Scientist: This site on the DWNN domain of mouse E3 ubiquitin-protein ligase RBBP6 sets leucines, a proline and a histidine among acidic and polar loops. How does an antibody Fv cover the greasy parts while satisfying their polar neighbours?

The target is: VHYKFSSKLNYDTVTFDGLHISLCDLKKQIMGREKLKAADSDLQITNAQTKEEYTDDNALIPKNSSVIVRRIP

The starting Fv is: VH: EVQLVQSGAEVKKPGESLKISCKGSGYDSKSLVIGWVRQMPGKGLEWMGMIVVYAGFTRYSPSFQGQVTISADKSITTAYLQWSSLKASDTAMYYCARDTLLDGASVLDPWGQGTLVTVSS VL: DIVMTQTPLSSPVTLGQPASISCRSSQSLLTTKGFSLLSWLQQRPGQPPRLLIYKASDRFSGVPDRFSGSGAGTDFTLKISRVEAEDVGVYYCMQSMQLPVTFGGGTKVEIK

Here is the predicted structure of the unmutated complex.
Amino acid sequence: VHYKFSSKLNYDTVTFDGLHISLCDLKKQIMGREKLKAADSDLQITNAQTKEEYTDDNALIPKNSSVIVRRIP
Amino acid sequence: EVQLVQSGAEVKKPGESLKISCKGSGYDSKSLVIGWVRQMPGKGLEWMGMIVVYAGFTRYSPSFQGQVTISADKSITTAYLQWSSLKASDTAMYYCARDTLLDGASVLDPWGQGTLVTVSS
Amino acid sequence: DIVMTQTPLSSPVTLGQPASISCRSSQSLLTTKGFSLLSWLQQRPGQPPRLLIYKASDRFSGVPDRFSGSGAGTDFTLKISRVEAEDVGVYYCMQSMQLPVTFGGGTKVEIK
Repeated sequence: VHYKFSSKLNYDTVTFDGLHISLCDLKKQIMGREKLKAADSDLQITNAQTKEEYTDDNALIPKNSSVIVRRIP
Repeated sequence: EVQLVQSGAEVKKPGESLKISCKGSGYDSKSLVIGWVRQMPGKGLEWMGMIVVYAGFTRYSPSFQGQVTISADKSITTAYLQWSSLKASDTAMYYCARDTLLDGASVLDPWGQGTLVTVSS
Repeated sequence: DIVMTQTPLSSPVTLGQPASISCRSSQSLLTTKGFSLLSWLQQRPGQPPRLLIYKASDRFSGVPDRFSGSGAGTDFTLKISRVEAEDVGVYYCMQSMQLPVTFGGGTKVEIK
């Protein structure tokens, strides 16, 4: 999954085995890479192509998707 | 639990269009991912592509890219497989299957009952 | 694409005797978490496929314990310890390590 914070120009990449990753796990991996603490923040994840927000922790984000990330206090 | 119900069998002529459906029922409509699988008569299984129903996001097998259209109507939790111009070689059984995670592993379960498409002149 | 090669193509067996089906992948299916993304499907005559085994060796809910899966990485085996009449059908291995999803060519199990 390629992710970009809405305030940044460039994508970074979360890699994983399999076809897709749950929204819950994607958020955990992004927070780990960006050194964000779950107690202080949550993430809003939006599909970059369709503009639909992933809201269910069990939602599945396919491998090689692009998403836009917004930090929520 | 998700149940997948597909539209009925189709008999068509070459050049005709067709749209077949796969309706999901259950409590996970926001997490539903549907894969489409072709089985030609007497042959094995071929993955055609998939759709994240709620997001409308698709992926196609390279073998089927440009040959079919996968779409969804999230308001009725339904995925579609569509041809603009059928060929006799499109004669096959078409299955939809739920693409999900089971203990962290991607699996296909359950499967729809299948839609037989017969294309003959 | 990951090529899945299944042998044998046909496996006629006597009722109550074992059957063994082999599947090989062209690339490793082993995840960094130590399990393999390999499923086994059963397709009975006139029916859709159904999930039997996932993670190479884990039986899906409601699957009889006469079905067992083994192997890791690139070499996998499905065994039926005592074949019953209801086990007649075609068995497929399936990889879900990467897109596109790919299947073995199938093994027809039939009673001789």

Colleague: We can compare replacements, judging each step against the current lead. Every structure and outcome here comes from computed predictions of the interface, not from measured affinity. Numbering runs sequentially along each chain rather than following an antibody scheme.

Scientist: Light-chain T31 rests against target D17. What does T31R do?

Colleague: Predicted affinity falls, so we keep the starting design. Arginine might seem a natural partner for aspartate, but the variant has no reliable binding orientation, so contacts cannot explain the loss.

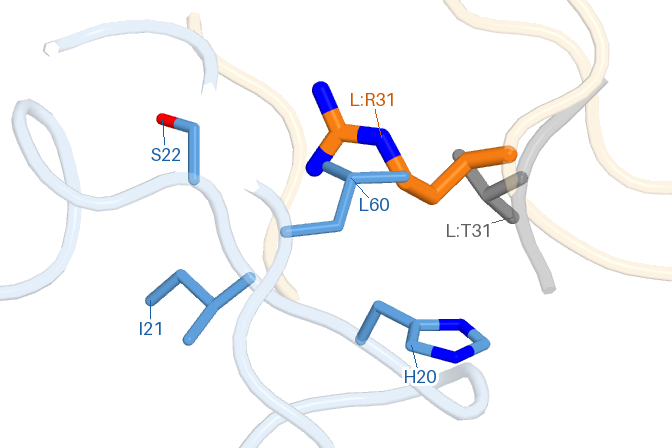
Light-chain T31R near target H20, I21, S22 and L60, with the old binder overlaid on the new pose, the old side chain gray, the new one orange and target residues blue. These views use one predicted model apiece and draw its polar contacts as dashes; only those that persist from model to model count as bonds in the text.

Scientist: And light-chain T31H, replacing that same threonine beside target D17?

Colleague: Predicted affinity is about level, and threonine stays. This placement is also uncertain, so I cannot say what histidine touches.

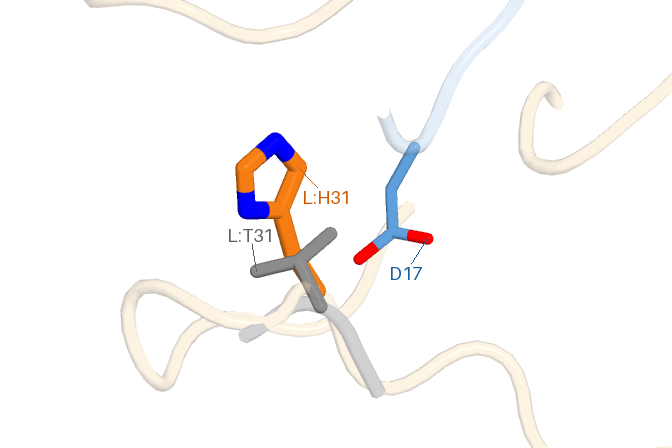
Light-chain T31H with target D17.

Scientist: Heavy-chain A55 touches target Y54, and its backbone hydrogen-bonds to target T50. What about A55V?

Colleague: That brings a large predicted gain and becomes the current lead. Valine keeps those interactions and also reaches target N47 and E52, while heavy-chain K30 settles against target D56. The branched side chain probably fills space that alanine leaves empty.

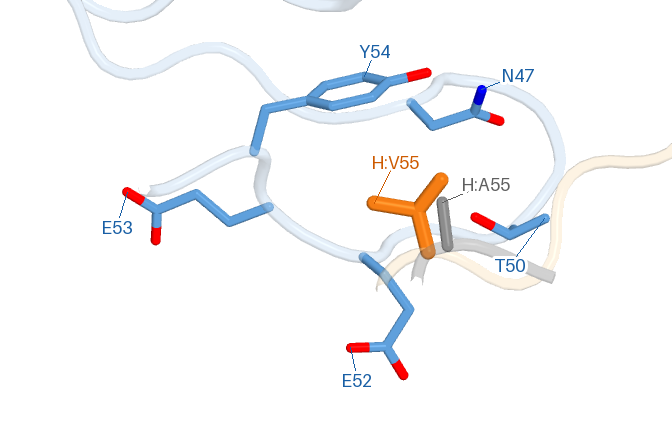
Heavy-chain A55V among target N47, T50, E52, E53 and Y54.

Scientist: The next step pairs heavy-chain T100G with light-chain L99F. The threonine grazes target L60, and the leucine lies against target L19.

Colleague: Predicted affinity rises, and both are carried forward. Glycine only brushes target H20 and L60, phenylalanine stays on target L19, and heavy-chain R59 loses its hydrogen bond to the target N64 backbone. The ring may cover the hydrophobic patch better, or glycine may relax its loop, but their contributions cannot be separated.

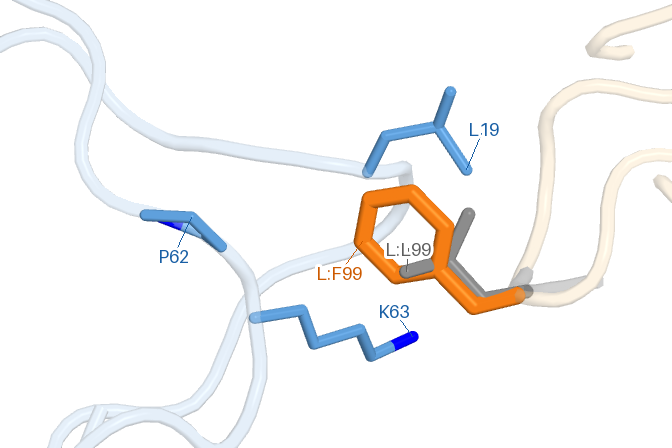
Light-chain L99F with target L19, P62 and K63.

Scientist: Heavy-chain D99 both touches and hydrogen-bonds to target H20. How does D99E fare?

Colleague: Predicted affinity is slightly higher, making this the current lead. Glutamate has the same charge and contacts, so perhaps its extra methylene simply allows a more comfortable approach to the histidine.

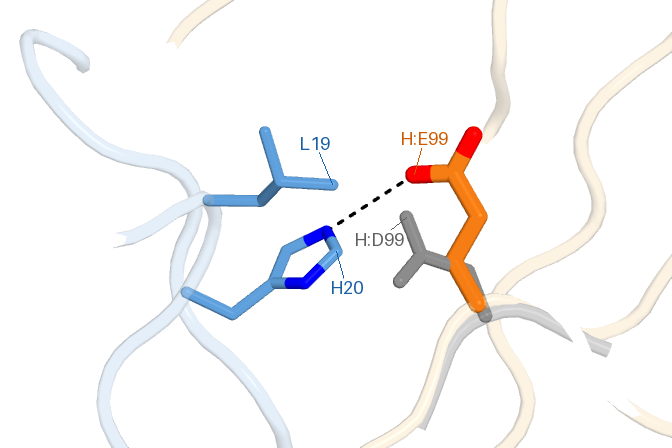
Heavy-chain D99E beside target L19 and H20.

Scientist: Heavy-chain G100 has only glancing contact with target L60. What happens with G100V?

Colleague: Predicted affinity hardly moves, so glycine remains. Valine also just skims target L60. Heavy-chain V33 gains contact with target H20 while heavy-chain E99 stops packing there, possibly an even trade.

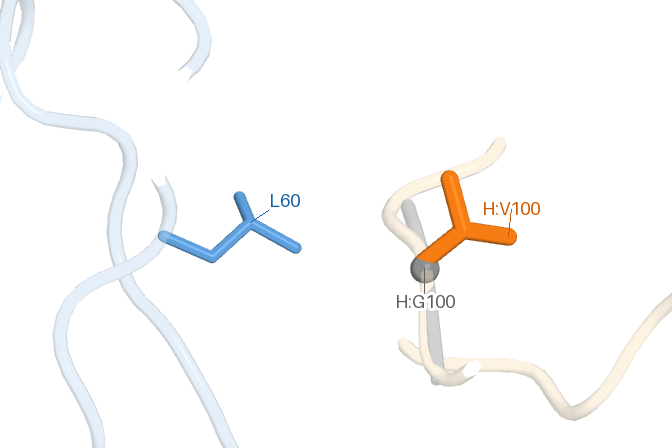
Heavy-chain G100V with target L60.

Scientist: Heavy-chain V33 sits against target L60. Suppose it turns polar, with V33N?

Colleague: There is no clear predicted gain or loss, and valine stays. Asparagine hydrogen-bonds to the target L60 backbone. Heavy-chain S31 trades packing on target N58 for a bond to its backbone. At target H20, heavy-chain E99 lets go, while the heavy-chain G100 backbone forms a hydrogen bond and heavy-chain L101 makes contact. The new interactions seem only to offset the lost ones.

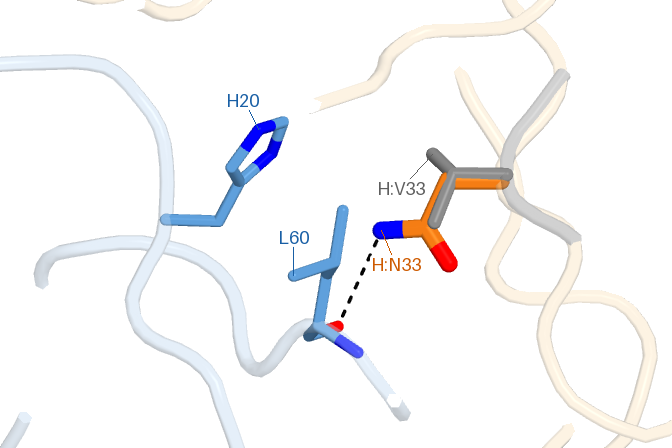
Heavy-chain V33N near target H20 and L60.

Scientist: What about heavy-chain K30M together with light-chain T31H? The lysine leans on target D56, the threonine on target D17.

Colleague: Predicted affinity decreases, and neither is kept. Both new residues retain those partners, and light-chain F99 reaches target K63. However, heavy-chain S31 leaves target N58, heavy-chain V55 leaves target N47, and light-chain T32 loses a hydrogen bond to target D17. Removing a positive charge beside an aspartate could be costly, but K30M never appears alone, and the neutral T31H result comes from an earlier lead with an uncertain pose.

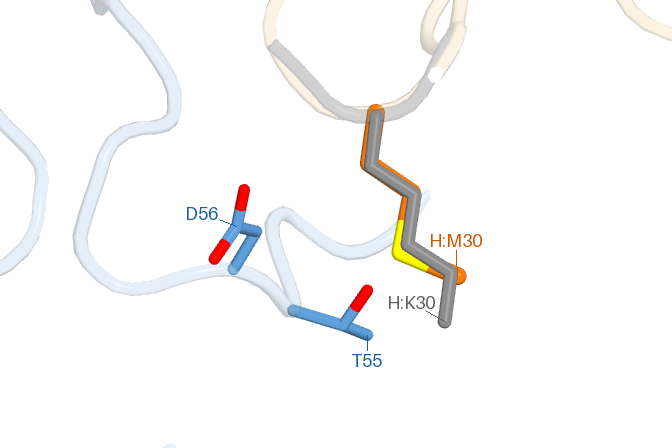
Heavy-chain K30M beside target T55 and D56.

Scientist: Back to heavy-chain V33, on target L60. What does V33I give?

Colleague: A predicted loss, so valine stays. Isoleucine touches both target H20 and L60, but heavy-chain S31 comes away from target N58. Since the more compact asparagine is tolerated, I suspect the added bulk shifts the loop.

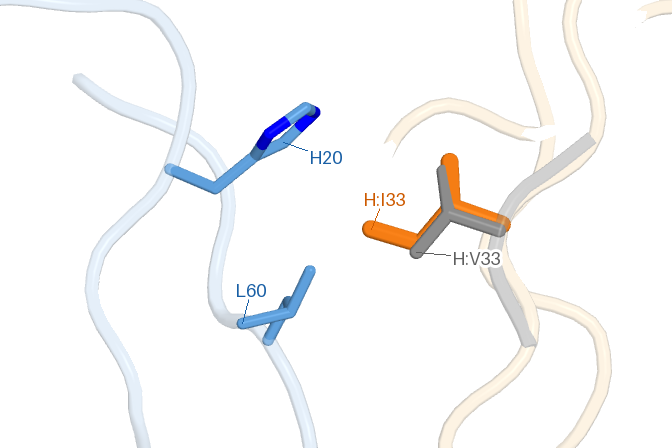
Heavy-chain V33I with target H20 and L60.

Scientist: Heavy-chain Y54 brushes target E53 and T55, while heavy-chain D103 has no persistent partner. What if Y54G and D103G remove both side chains?

Colleague: Predicted affinity is essentially unchanged, and the current lead stands. Neither glycine holds a contact with the target. The original side chains probably contribute little, though opposing effects could cancel.

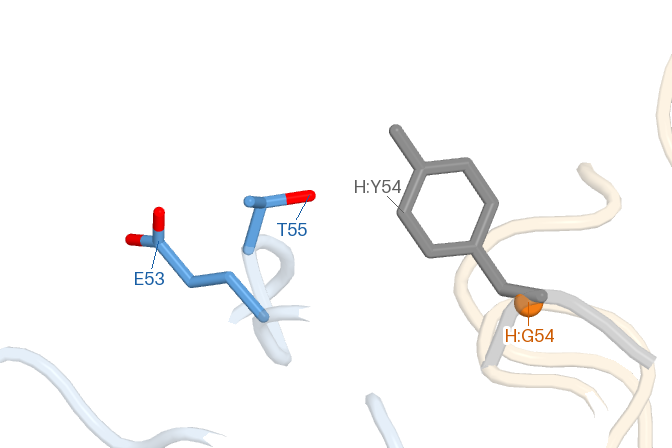
Heavy-chain Y54G near target E53 and T55.

Scientist: Light-chain M97 lies against target D17, and its backbone hydrogen-bonds to target K63 and the target G18 backbone. How about M97Y?

Colleague: Predicted affinity stays much the same, and methionine is retained. Tyrosine makes only faint contact with target G18, L19 and K63, while light-chain T32 gains packing against target D17. The contacts do not explain why losing those hydrogen bonds costs so little.

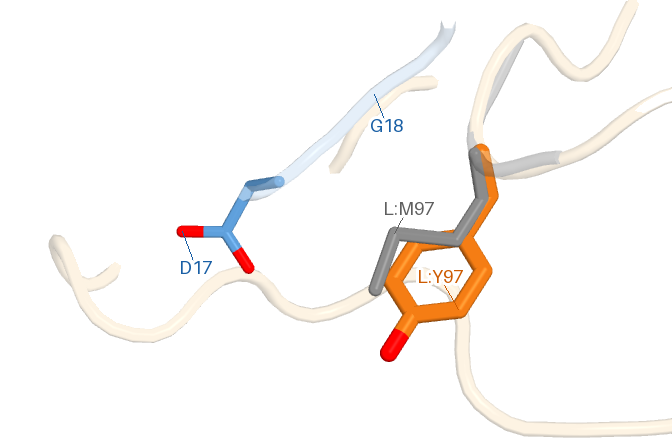
Light-chain M97Y beside target D17 and G18.

Scientist: Now take heavy-chain Y54G with heavy-chain S106D. The tyrosine skims target E53 and T55, while the serine touches target L19 and hydrogen-bonds to its backbone.

Colleague: The pair leaves predicted affinity about where it is, and is not adopted. Glycine again finds no lasting partner. Aspartate contacts target G18 and L19, and hydrogen-bonds to the L19 and H20 backbones and the H20 side chain. Meanwhile heavy-chain E99 loses its bond to target H20, heavy-chain M50 leaves target P62, and light-chain L37 leaves target D17. Those losses, plus the cost of stripping water from a carboxylate, may cancel the new bonds.

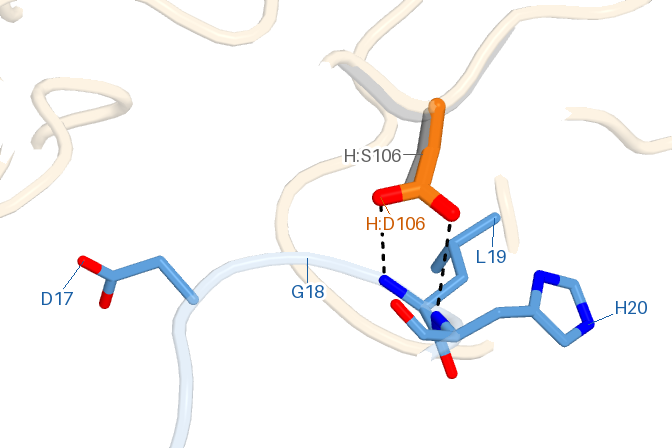
Heavy-chain S106D with target D17, G18, L19 and H20.

Scientist: Heavy-chain L101 meets target L60, and light-chain Q98 grazes target L19. What comes of heavy-chain L101F plus light-chain Q98W?

Colleague: Predicted affinity is lower, so both are dropped. Phenylalanine spreads over target H20, I21 and L60, while tryptophan scarcely reaches target L19 and K63. The backbone hydrogen bond between light-chain M97 and target G18 disappears. The large rings may disturb how the loops sit, but either replacement could be responsible.

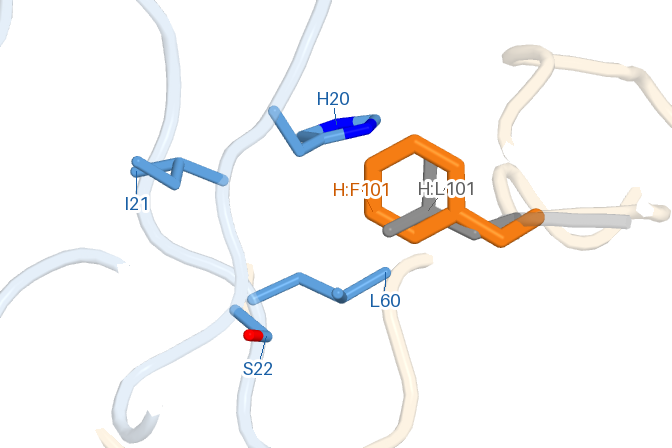
Heavy-chain L101F among target H20, I21, S22 and L60.

Scientist: And heavy-chain L101Q alone, replacing that leucine on target L60?

Colleague: Predicted affinity holds roughly steady, and leucine stays. Glutamine still touches target L60 and adds a hydrogen bond to the target H20 backbone. That bond perhaps just repays the amide's lost interactions with water.

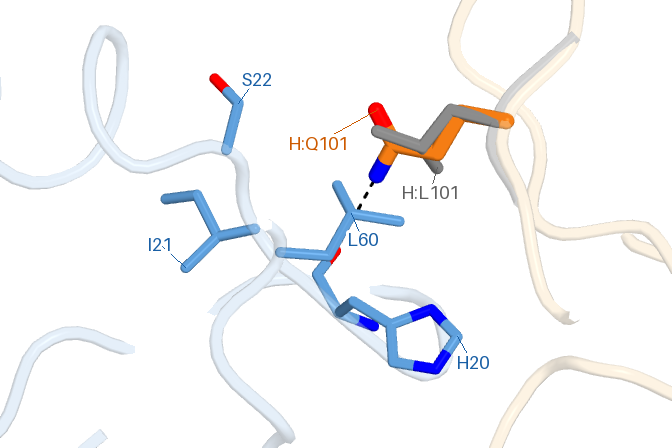
Heavy-chain L101Q near target H20, I21, S22 and L60.

Scientist: Light-chain V101 presses against target L19. What does V101M change?

Colleague: Little in predicted affinity, so valine remains. Methionine keeps that contact. Heavy-chain L101 now touches target H20, and heavy-chain S106 moves its hydrogen bond from the target L19 backbone to H20. At target D17, light-chain T32 gains packing as light-chain L37 and M97 lose it. This looks like rearrangement without net benefit.

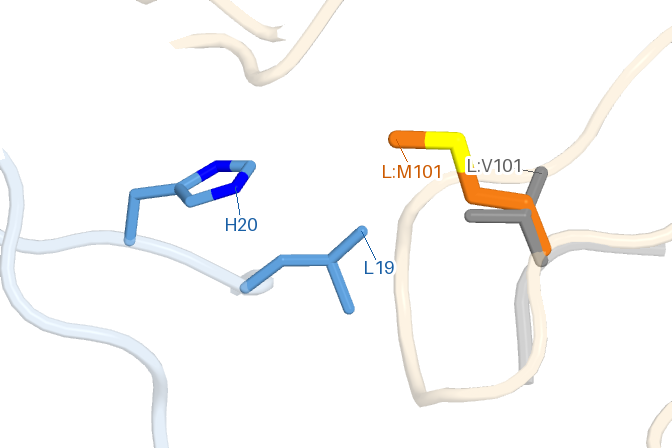
Light-chain V101M beside target L19 and H20.

Scientist: Which design comes out best overall?

Colleague: The one carrying heavy-chain A55V, D99E and T100G with light-chain L99F. Its predicted affinity is far higher than the starting design's, and its interface is modelled with confidence.

Its sequence is: VH: EVQLVQSGAEVKKPGESLKISCKGSGYDSKSLVIGWVRQMPGKGLEWMGMIVVYVGFTRYSPSFQGQVTISADKSITTAYLQWSSLKASDTAMYYCAREGLLDGASVLDPWGQGTLVTVSS VL: DIVMTQTPLSSPVTLGQPASISCRSSQSLLTTKGFSLLSWLQQRPGQPPRLLIYKASDRFSGVPDRFSGSGAGTDFTLKISRVEAEDVGVYYCMQSMQFPVTFGGGTKVEIK

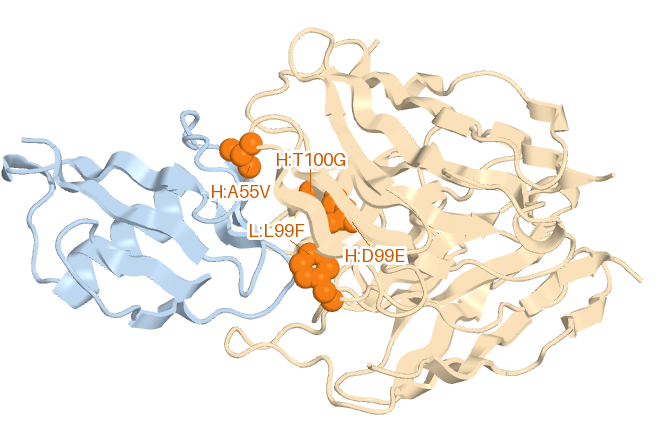
The whole final complex, with the target pale blue, the binder pale orange and side chains that differ from the start as orange spheres.

Scientist: So what does this target want from a binder?

Colleague: The predictions favor closely fitted hydrophobic side chains. The clearest case is valine at heavy-chain 55, against target N47, E52 and Y54. Light-chain F99 covers target L19, H20 and P62 in the final model, though it shares its predicted gain with heavy-chain G100. Heavy-chain M50, V52 and F57 surround target P62, heavy-chain V33 and L101 cover target L60, and light-chain S96 and V101 meet target L19.

Around that packing, the favored design supplies polar partners: glutamate at heavy-chain 99 for target H20, light-chain T32 for target D17, heavy-chain K30 beside target D56, and a salt bridge from heavy-chain framework K74 to target E52. Several of these positions are never varied, so their importance is inferred from contacts alone.

The predictions argue against arginine at light-chain 31, isoleucine at heavy-chain 33, heavy-chain K30M paired with light-chain T31H, and heavy-chain L101F paired with light-chain Q98W. Polar replacements that form new hydrogen bonds are tolerated without a clear predicted gain. What the predictions favor most is modest added bulk where there is room, with the neighbouring contacts left intact.